Student: The target is a tetratricopeptide repeat protein, and its helical surface mixes oily side chains with charged and polar ones. How can an 80-residue minibinder cover the first kind without stranding the second away from water?

The target sequence is: MAEIGRGMELGQRGERDAAREVFAGVWDRLGADGDPFHICALAHSMADVQDDPREELVWDLRALEAADLVSDERARLAGVASPVAAFYPSLHLNLGDVYRRLGEWDLARAHLARGLDAVGALGDDGYGQLIKGGLDRLAQRLAERSGEPLSGPPSGPPAEPTEVNGPASA

The starting binder is: MSREEEIVERIKEIVKNNSLVEMEEKIRALYKEYKDKIDVEELAEIIKDAVFSYYAEHNPDISPATVNYLLILLGEIFKE

Backbone model:
Amino acid sequence: MAEIGRGMELGQRGERDAAREVFAGVWDRLGADGDPFHICALAHSMADVQDDPREELVWDLRALEAADLVSDERARLAGVASPVAAFYPSLHLNLGDVYRRLGEWDLARAHLARGLDAVGALGDDGYGQLIKGGLDRLAQRLAERSGEPLSGPPSGPPAEPTEVNGPASA
Amino acid sequence: MSREEEIVERIKEIVKNNSLVEMEEKIRALYKEYKDKIDVEELAEIIKDAVFSYYAEHNPDISPATVNYLLILLGEIFKE
């Protein structure tokens, strides 16, 4: 975990090549038999530091696959509020965002819907507020068919901020 | 001040003043301090909500990958 945190700090400073080197080192140490929780965190973080959205998608799909492996083994045994259930809103948000930027609108809407469902199951805590905010921005970009980044204000004339002609997926 | 409010304030100070790597160590120490004093599932929920409430208030644009990392990090701490 600490080395993943170091790579994330490098990525936050814009040092993407250095961040990818740190994450590659973690991958080598984890190996094929690594803890699926750590593999999920690593792949999710590696996706954040890719310059090519096609490579970003590969890593986001790896993160989802790792979360599914954890769900099959631990979440069933640990009960309802397992840490794995809380991973899915962020994973679906990133998948929806990368599919949107690739022009895969139907796939992006499917992941938006799955993210909204997963967040609704968790309630109105601080985690839910963070991820709901991201999902709301994704929904707005999908309604506009916009490829703009989620972490900034919308460009151009103000769009209607809350009005979508029907729910994107409902 | 209630014990829950004390824990929340301490966690928010840790998140505010430390890097991602540094906060793991300090949250783990706080968890170990309280885990014999209150129900561990309740303690874990208090810590988790304090961390994410801090980010929701002060950095709502935090990357989803960082949020997922924090969920996993906290889960590893709570196994101890």

Tutor: We can compare candidates, each built on the current lead, the best design so far. All structures and outcomes here are inferred from computer predictions, and none is measured. Substituted residues always belong to the binder, and the partners they touch belong to the target.

Student: The first candidate changes leucine 20 to valine, phenylalanine 52 to serine, alanine 65 to glutamate and isoleucine 72 to valine. Leu20 touches the target's Met8 and Glu9; Phe52 covers Gly126, Tyr127 and Leu130; Ala65 meets His44; and Ile72 contacts Met1, Phe37, Ala41 and Phe87. How would it fare?

Tutor: Likely far worse than the start, with no reliable bound arrangement. Serine gives up a broad nonpolar surface, and glutamate may crowd a charge against the target's His44, but neither can be singled out.

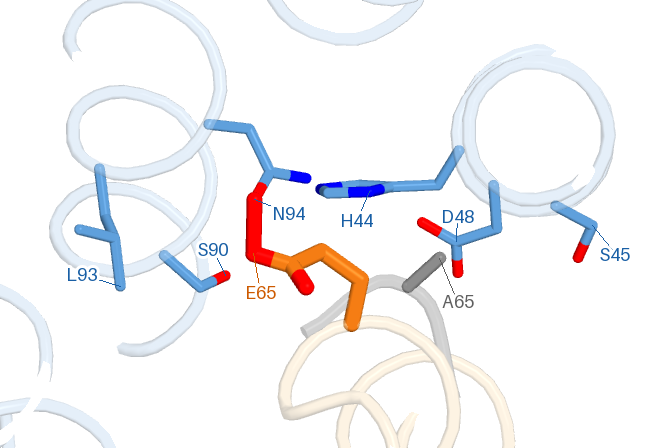
Alanine 65 to glutamate near the target's His44 and Asp48, with the old side chain gray, the new one orange and target residues blue. The close-ups each come from a single predicted structure, whose polar contacts are dashed; the text goes by what most predictions agree on, which may be fewer bonds.

Student: Next come alanine 56 to phenylalanine, alanine 65 to phenylalanine and glutamate 76 to asparagine. The alanines touch Leu130 and His44 respectively, and Glu76 lies near the similarly charged Asp35. Is this worth synthesizing for tighter binding?

Tutor: No, it is predicted to bind far worse, and its placement is uncertain. A ring at position 65 may simply not fit, outweighing any relief of charge repulsion.

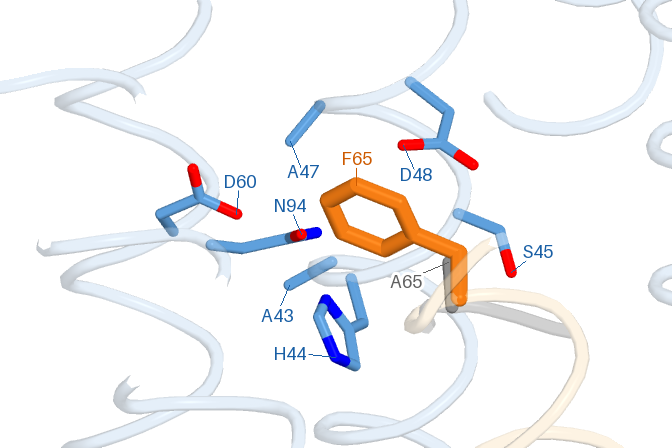
Alanine 65 to phenylalanine, overlaid on the earlier design's pose, near the target's His44, Ser45 and Asp48.

Student: Take leucine 20 to proline and valine 67 to leucine. Leu20's backbone hydrogen-bonds to Glu9, and Val67, in helix 4, rests against Tyr127 and Ile131. Is this going to bind worse?

Tutor: No, about equally in the prediction, so the lead stays. Leu67 reaches Tyr127 and Leu130, while Pro20, lacking a backbone NH, holds no lasting contact. The binder's Phe52 and Tyr55 lose Leu130, so gains and losses may cancel.

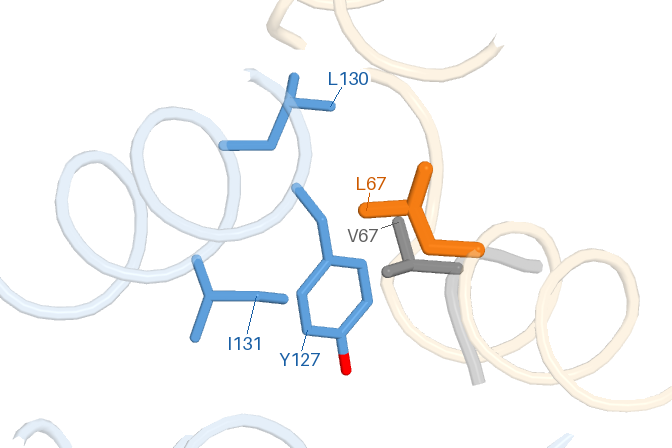
Valine 67 to leucine beside the target's Tyr127, Leu130 and Ile131.

Student: Consider serine 63 to asparagine, alanine 65 to methionine, leucine 71 to phenylalanine and isoleucine 72 to valine. Ser63, in a loop, hydrogen-bonds to Asp48; Ala65 meets His44; Leu71 touches Ala86, Phe87 and Tyr127; and Ile72 shares Phe87. Is that a downgrade?

Tutor: Yes, a predicted downgrade, with no dependable pose to inspect. Extra bulk at 65 or 71 could keep helix 4 from seating.

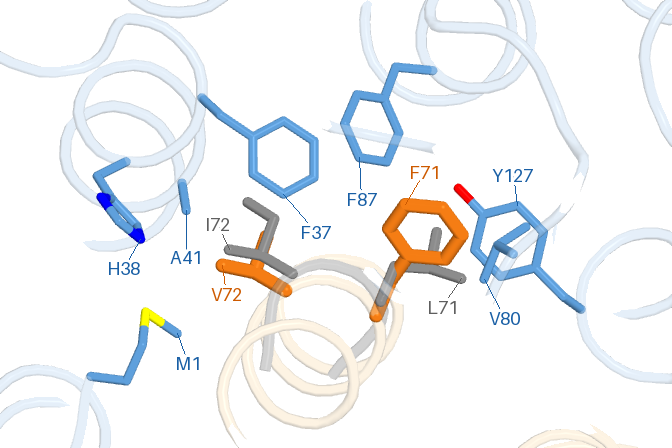
Isoleucine 72 to valine and leucine 71 to phenylalanine near the target's Phe37, Phe87 and Tyr127.

Student: Suppose we change serine 63 to asparagine, proline 64 to lysine and alanine 65 to isoleucine. Pro64 nestles against Ser90, Leu93 and Asn94, while its neighbours meet Asp48 and His44. How would the binder fare?

Tutor: Likely far worse, and no convincing complex emerges. Proline suits the start of a helix, and swapping this compact stretch for larger side chains plausibly spoils a close fit.

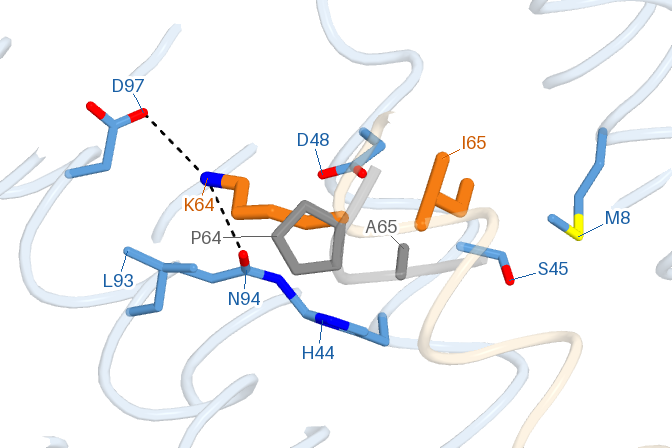
Proline 64 to lysine and alanine 65 to isoleucine near the target's His44, Leu93 and Asn94.

Student: The binder's Asp49 hydrogen-bonds to the Gly126 backbone but sits near a like charge, Asp125, as Lys79 does near Arg74. Is aspartate 49 to arginine worth making, with lysine 79 to glutamate and, against His44, alanine 65 to glutamine?

Tutor: No, it is expected to bind worse, and its contacts cannot be trusted. Both charge reversals look sensible on paper, so suspicion again falls on enlarging position 65.

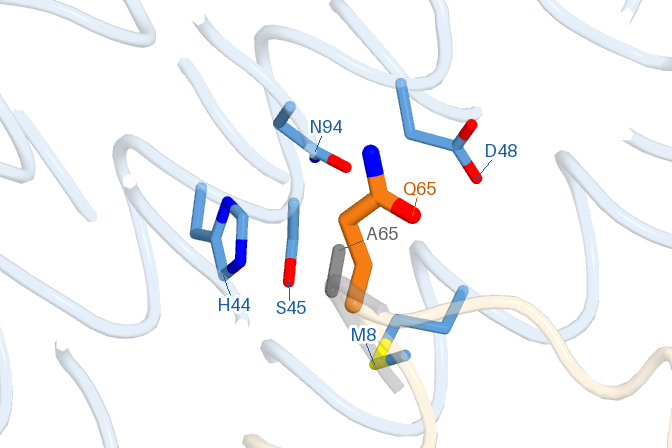
Alanine 65 to glutamine near the target's His44, Ser45 and Asp48.

Student: What about aspartate 49 to tyrosine, phenylalanine 52 to histidine and leucine 71 to aspartate? Asp49 meets Gly126, and both Phe52 and Leu71 lean on Tyr127. Will it bind worse?

Tutor: Yes, worse by prediction. Tyr49 lies against Asp125 and His52 hydrogen-bonds to it, but His52 misses Leu130 and Asp71 only grazes Phe87. New polar contacts apparently do not repay the lost nonpolar packing.

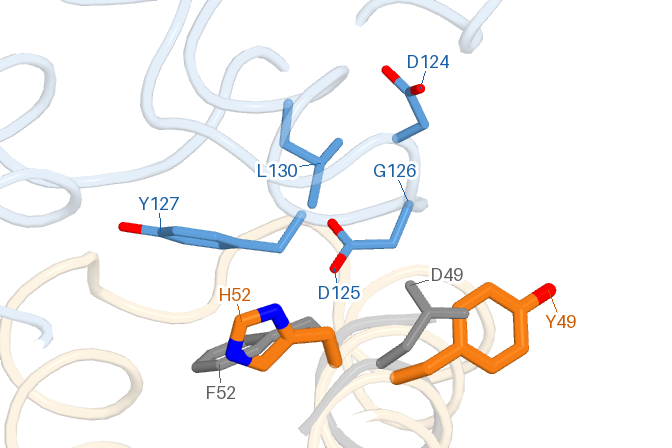
Phenylalanine 52 to histidine and aspartate 49 to tyrosine near the target's Asp125, Gly126 and Tyr127.

Student: Now leucine 20 to arginine, valine 67 to isoleucine, asparagine 68 to glutamate and leucine 71 to phenylalanine. Leu20 touches Met8 and Glu9, Asn68 touches His44 and Phe87, and the other two share Tyr127. Should this count as a downgrade?

Tutor: Yes, as modelled. Glu68 hydrogen-bonds to His44 and Ser90, but Arg20 loses Met8, Ile67 trades Ile131 for Leu130, and Phe71 loses Ala86. Taking a carboxylate out of water may cost more than its bonds return.

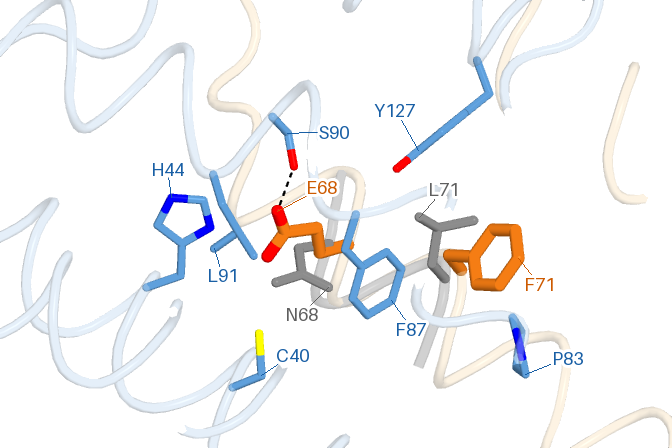
Asparagine 68 to glutamate and leucine 71 to phenylalanine near the target's His44, Phe87 and Ser90.

Student: Ala56 touches the target's Leu130, and Thr66 its Met8. Were the binder to carry alanine 56 to tryptophan and threonine 66 to valine, how would it fare?

Tutor: Likely on par with the current lead, which stays. Trp56 covers Gln129 and Leu130 and hydrogen-bonds to the former, while Val66 keeps Met8. The binder's Ile62 loses Leu130 and its Leu71 loses Phe87, perhaps offsetting the gain.

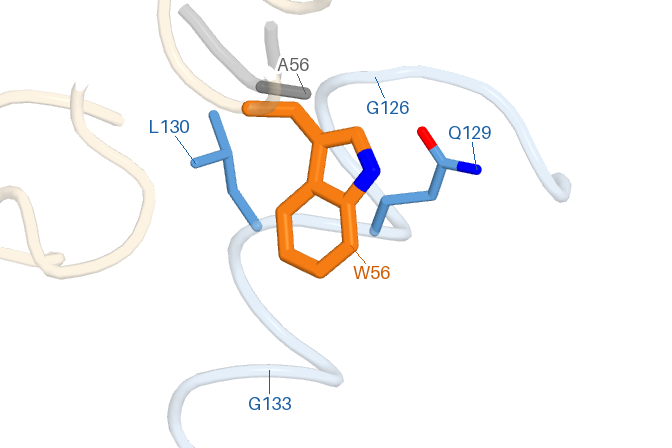
Alanine 56 to tryptophan beside the target's Gln129 and Leu130.

Student: Then serine 53 to asparagine, alanine 56 to leucine and isoleucine 72 to valine. Ser53 skims Gly126, Ala56 meets Leu130, and Ile72 sits among Met1, Phe37, Ala41 and Phe87. Worth synthesizing?

Tutor: Yes, it is predicted to bind better, and all three substitutions carry forward into the new lead. Leu56 spans Gln129 and Leu130, while Asn53 and Val72 keep the same partners. Leucine's longer reach from helix 3 is a plausible reason, though it is not isolated.

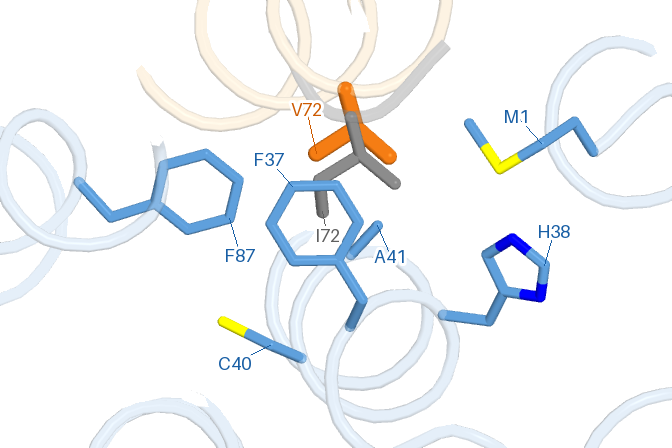
Isoleucine 72 to valine among the target's Met1, Phe37, Ala41 and Phe87.

Student: Next are valine 21 to tyrosine, aspartate 49 to alanine, tyrosine 69 to tryptophan and lysine 79 to glutamate. Val21 touches Gly5, Arg6 and Glu9. Tyr69 covers Met1, Ile4, Gly5 and Met8, hydrogen-bonding to the Met1 backbone. Asp49 and Lys79 face like charges. Will this bind worse?

Tutor: No, computed binding is about equal, and the lead is unchanged. Trp69 preserves tyrosine's contacts, Tyr21 meets Ala2 and Arg6, and Ala49 and Glu79 have no stable partners. Those like charges may be costing little.

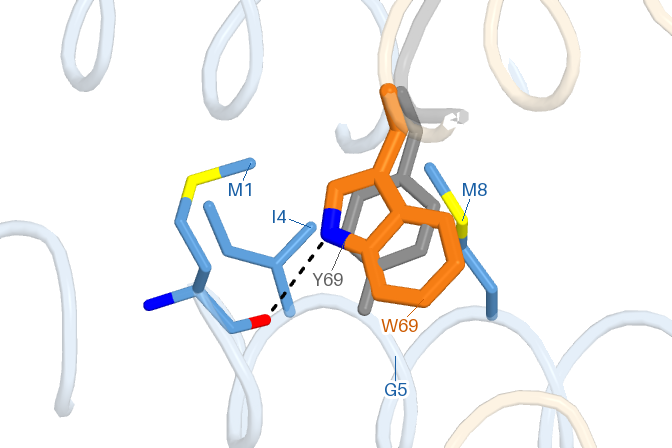
Tyrosine 69 to tryptophan beside the target's Met1, Ile4, Gly5 and Met8.

Student: Is tyrosine 69 to isoleucine, with leucine 71 to methionine and lysine 79 to aspartate, a downgrade? Tyr69 covers that same patch, Leu71 now touches Phe87 and Tyr127, and Lys79 is near Arg74.

Tutor: Yes, a predicted downgrade. Ile69 touches Ile4, Met8 and Ala41 but loses Met1 and Gly5. Met71 keeps only Tyr127, and Asp79 has no steady partner. The patch facing position 69 may prefer a broad ring, and losing Phe87 could also hurt.

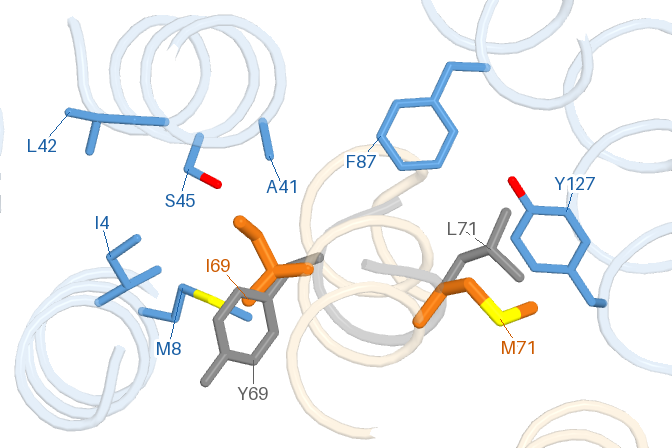
Tyrosine 69 to isoleucine and leucine 71 to methionine near the target's Ile4, Met8, Phe87 and Tyr127.

Student: Try leucine 20 to proline, asparagine 59 to alanine, valine 67 to leucine and asparagine 68 to valine. Leu20 meets Met8 and Glu9, Asn59 brushes Leu130, and Val67 touches Tyr127 and Ile131. Asn68 lies on His44 and Phe87 and now hydrogen-bonds to Ser90. How would that fare?

Tutor: Likely better, so this becomes the current lead. Val68 keeps His44 and Phe87, Leu67 adds Leu130, Pro20 meets Gly5 and Glu9, and Ala59 remains peripheral. The binder's Pro64 gains a backbone hydrogen bond to Ser90, although its Asp61 loses a salt bridge to Arg137 and its Tyr69 loses the bond to Met1. Pro20 with Leu67 was neutral on the starting design, so I suspect nonpolar Val68 helps, without being able to separate it from the rest.

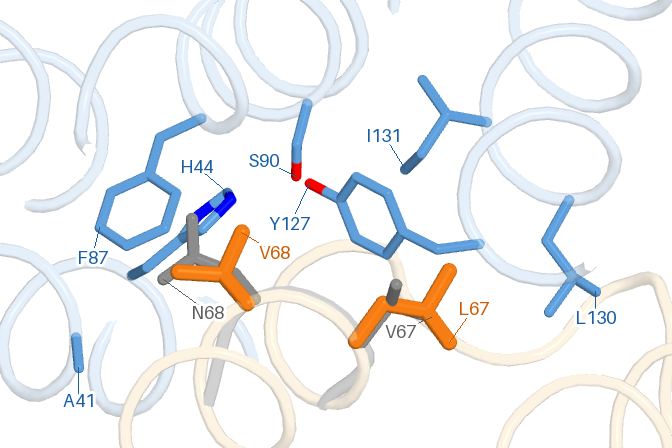
Asparagine 68 to valine and valine 67 to leucine near the target's His44, Phe87, Tyr127 and Leu130.

Student: Now phenylalanine 52 to arginine, leucine 67 to lysine and tyrosine 69 to phenylalanine. The first two share Tyr127 and Leu130, and Tyr69 still covers Met1, Ile4, Gly5 and Met8. Is it worth making?

Tutor: No, predicted binding is far worse, with no credible pose. Two positive charges against a hydrophobic patch seem a likelier cause than the missing tyrosine hydroxyl.

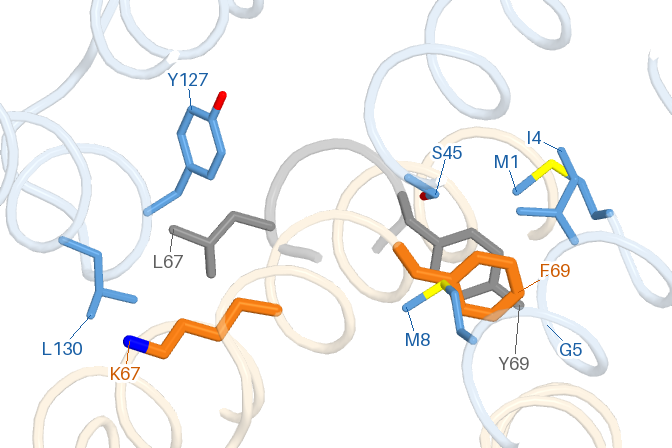
Tyrosine 69 to phenylalanine and leucine 67 to lysine, overlaid on the earlier design's pose, near the target's Met1, Met8, Tyr127 and Leu130.

Student: The binder's Leu56 touches Gln129 and Leu130, and its Ser63 hydrogen-bonds to Asp48. With leucine 56 to aspartate and serine 63 to alanine, will it bind worse?

Tutor: Yes, it is expected to. Asp56 retains only Leu130, and Ala63 hardly reaches Asp48. The binder's Asn53 gains a hydrogen bond to the Gly126 backbone, apparently too little to replace leucine's packing and serine's hydroxyl.

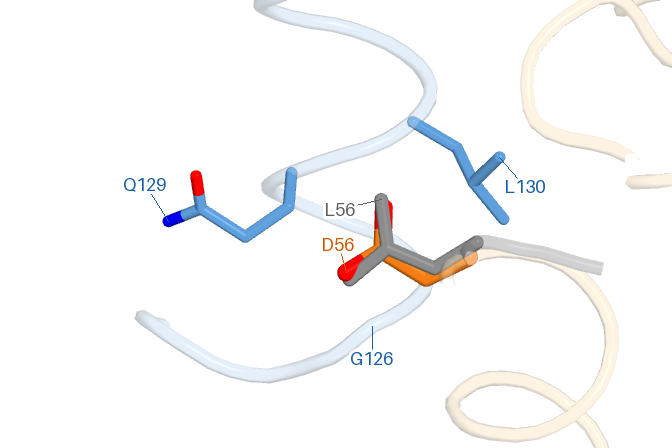
Leucine 56 to aspartate near the target's Gly126, Gln129 and Leu130.

Student: What of histidine 58 to tyrosine and leucine 73 to valine? His58, in helix 3, has no regular target partner, and Leu73, in helix 4, touches Met1. A downgrade?

Tutor: No, a predicted upgrade, and both substitutions join the lead. Tyr58 still lacks a regular partner and Val73 still touches Met1, so the contacts do not explain the gain.

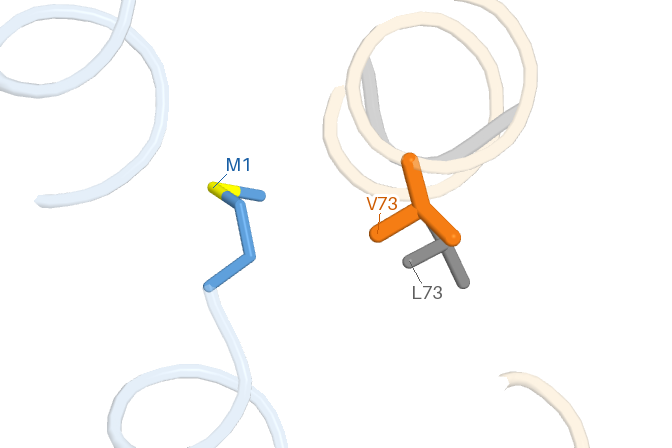
Leucine 73 to valine beside the target's Met1.

Student: How would leucine 71 to tyrosine and valine 73 to isoleucine fare? Leu71 rests on the target's Phe87 and Tyr127, and Val73 on its Met1.

Tutor: Likely worse than the current lead. Tyr71 keeps both partners and adds Ala86, and Ile73 keeps Met1. No lost contact accounts for it, though the larger side chains may fit less comfortably.

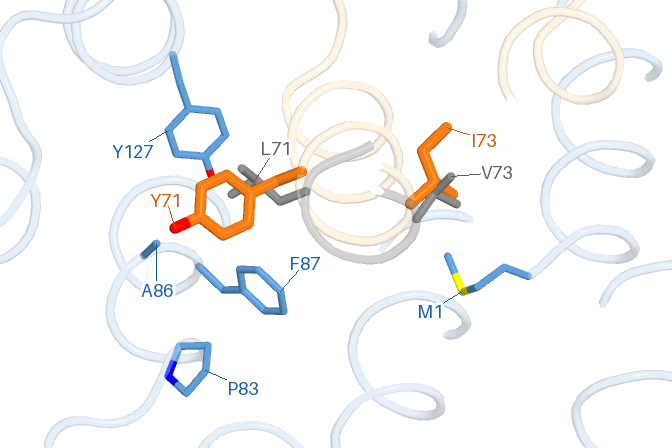
Leucine 71 to tyrosine and valine 73 to isoleucine near the target's Met1, Ala86, Phe87 and Tyr127.

Student: Ser19, in a binder loop, touches Glu9, and Phe52 covers Gly126, Tyr127 and Leu130. Is serine 19 to asparagine with phenylalanine 52 to leucine worth synthesizing?

Tutor: No, it is predicted to bind far worse and cannot be placed reliably. Being hydrophobic may not suffice at 52, where a flat ring can lie closely over the target's glycine. Asn19 could share the blame.

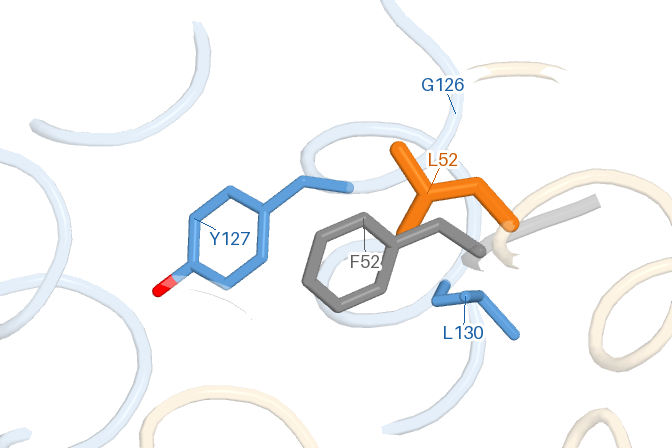
Phenylalanine 52 to leucine beside the target's Gly126, Tyr127 and Leu130.

Student: Which design comes out best overall?

Tutor: The one carrying Pro20, Asn53, Leu56, Tyr58, Ala59, Leu67, Val68, Val72 and Val73. It is predicted to be far better than the start, with a confidently modelled interface.

Its sequence is: MSREEEIVERIKEIVKNNSPVEMEEKIRALYKEYKDKIDVEELAEIIKDAVFNYYLEYAPDISPATLVYLLVVLGEIFKE

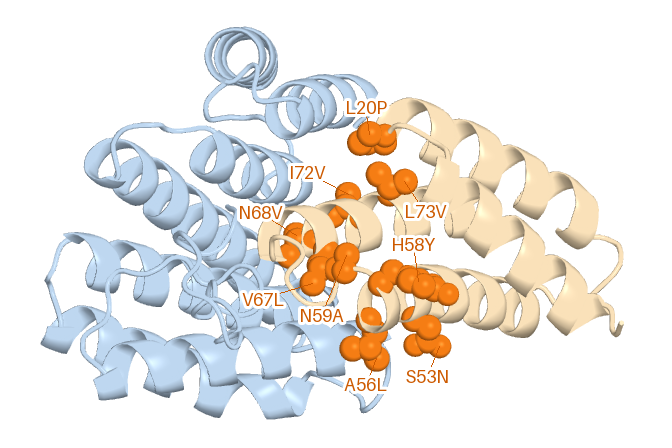
The whole final complex, with the target pale blue, the binder pale orange and side chains that differ from the start as orange spheres.

Student: So what does this target want from a binder?

Tutor: The predictions favor a closely fitted, mostly nonpolar helix 4, supported by helix 3. Phe52, Tyr55, Leu56 and Leu67 gather around the target's Leu130. Ser63 offers a hydroxyl to Asp48, followed by compact Pro64 against Ser90 and Leu93, and tiny Ala65 against His44. Val68, Leu71 and Val72 surround the target's Phe87, while an aromatic residue at 69, tyrosine or perhaps tryptophan, covers its N-terminal patch.

They disfavor enlarging Ala65 or replacing Phe52 or Leu71: every such candidate fares worse, although each carries other substitutions too. They also argue against putting charges on the nonpolar contact face, even where that brings new hydrogen bonds.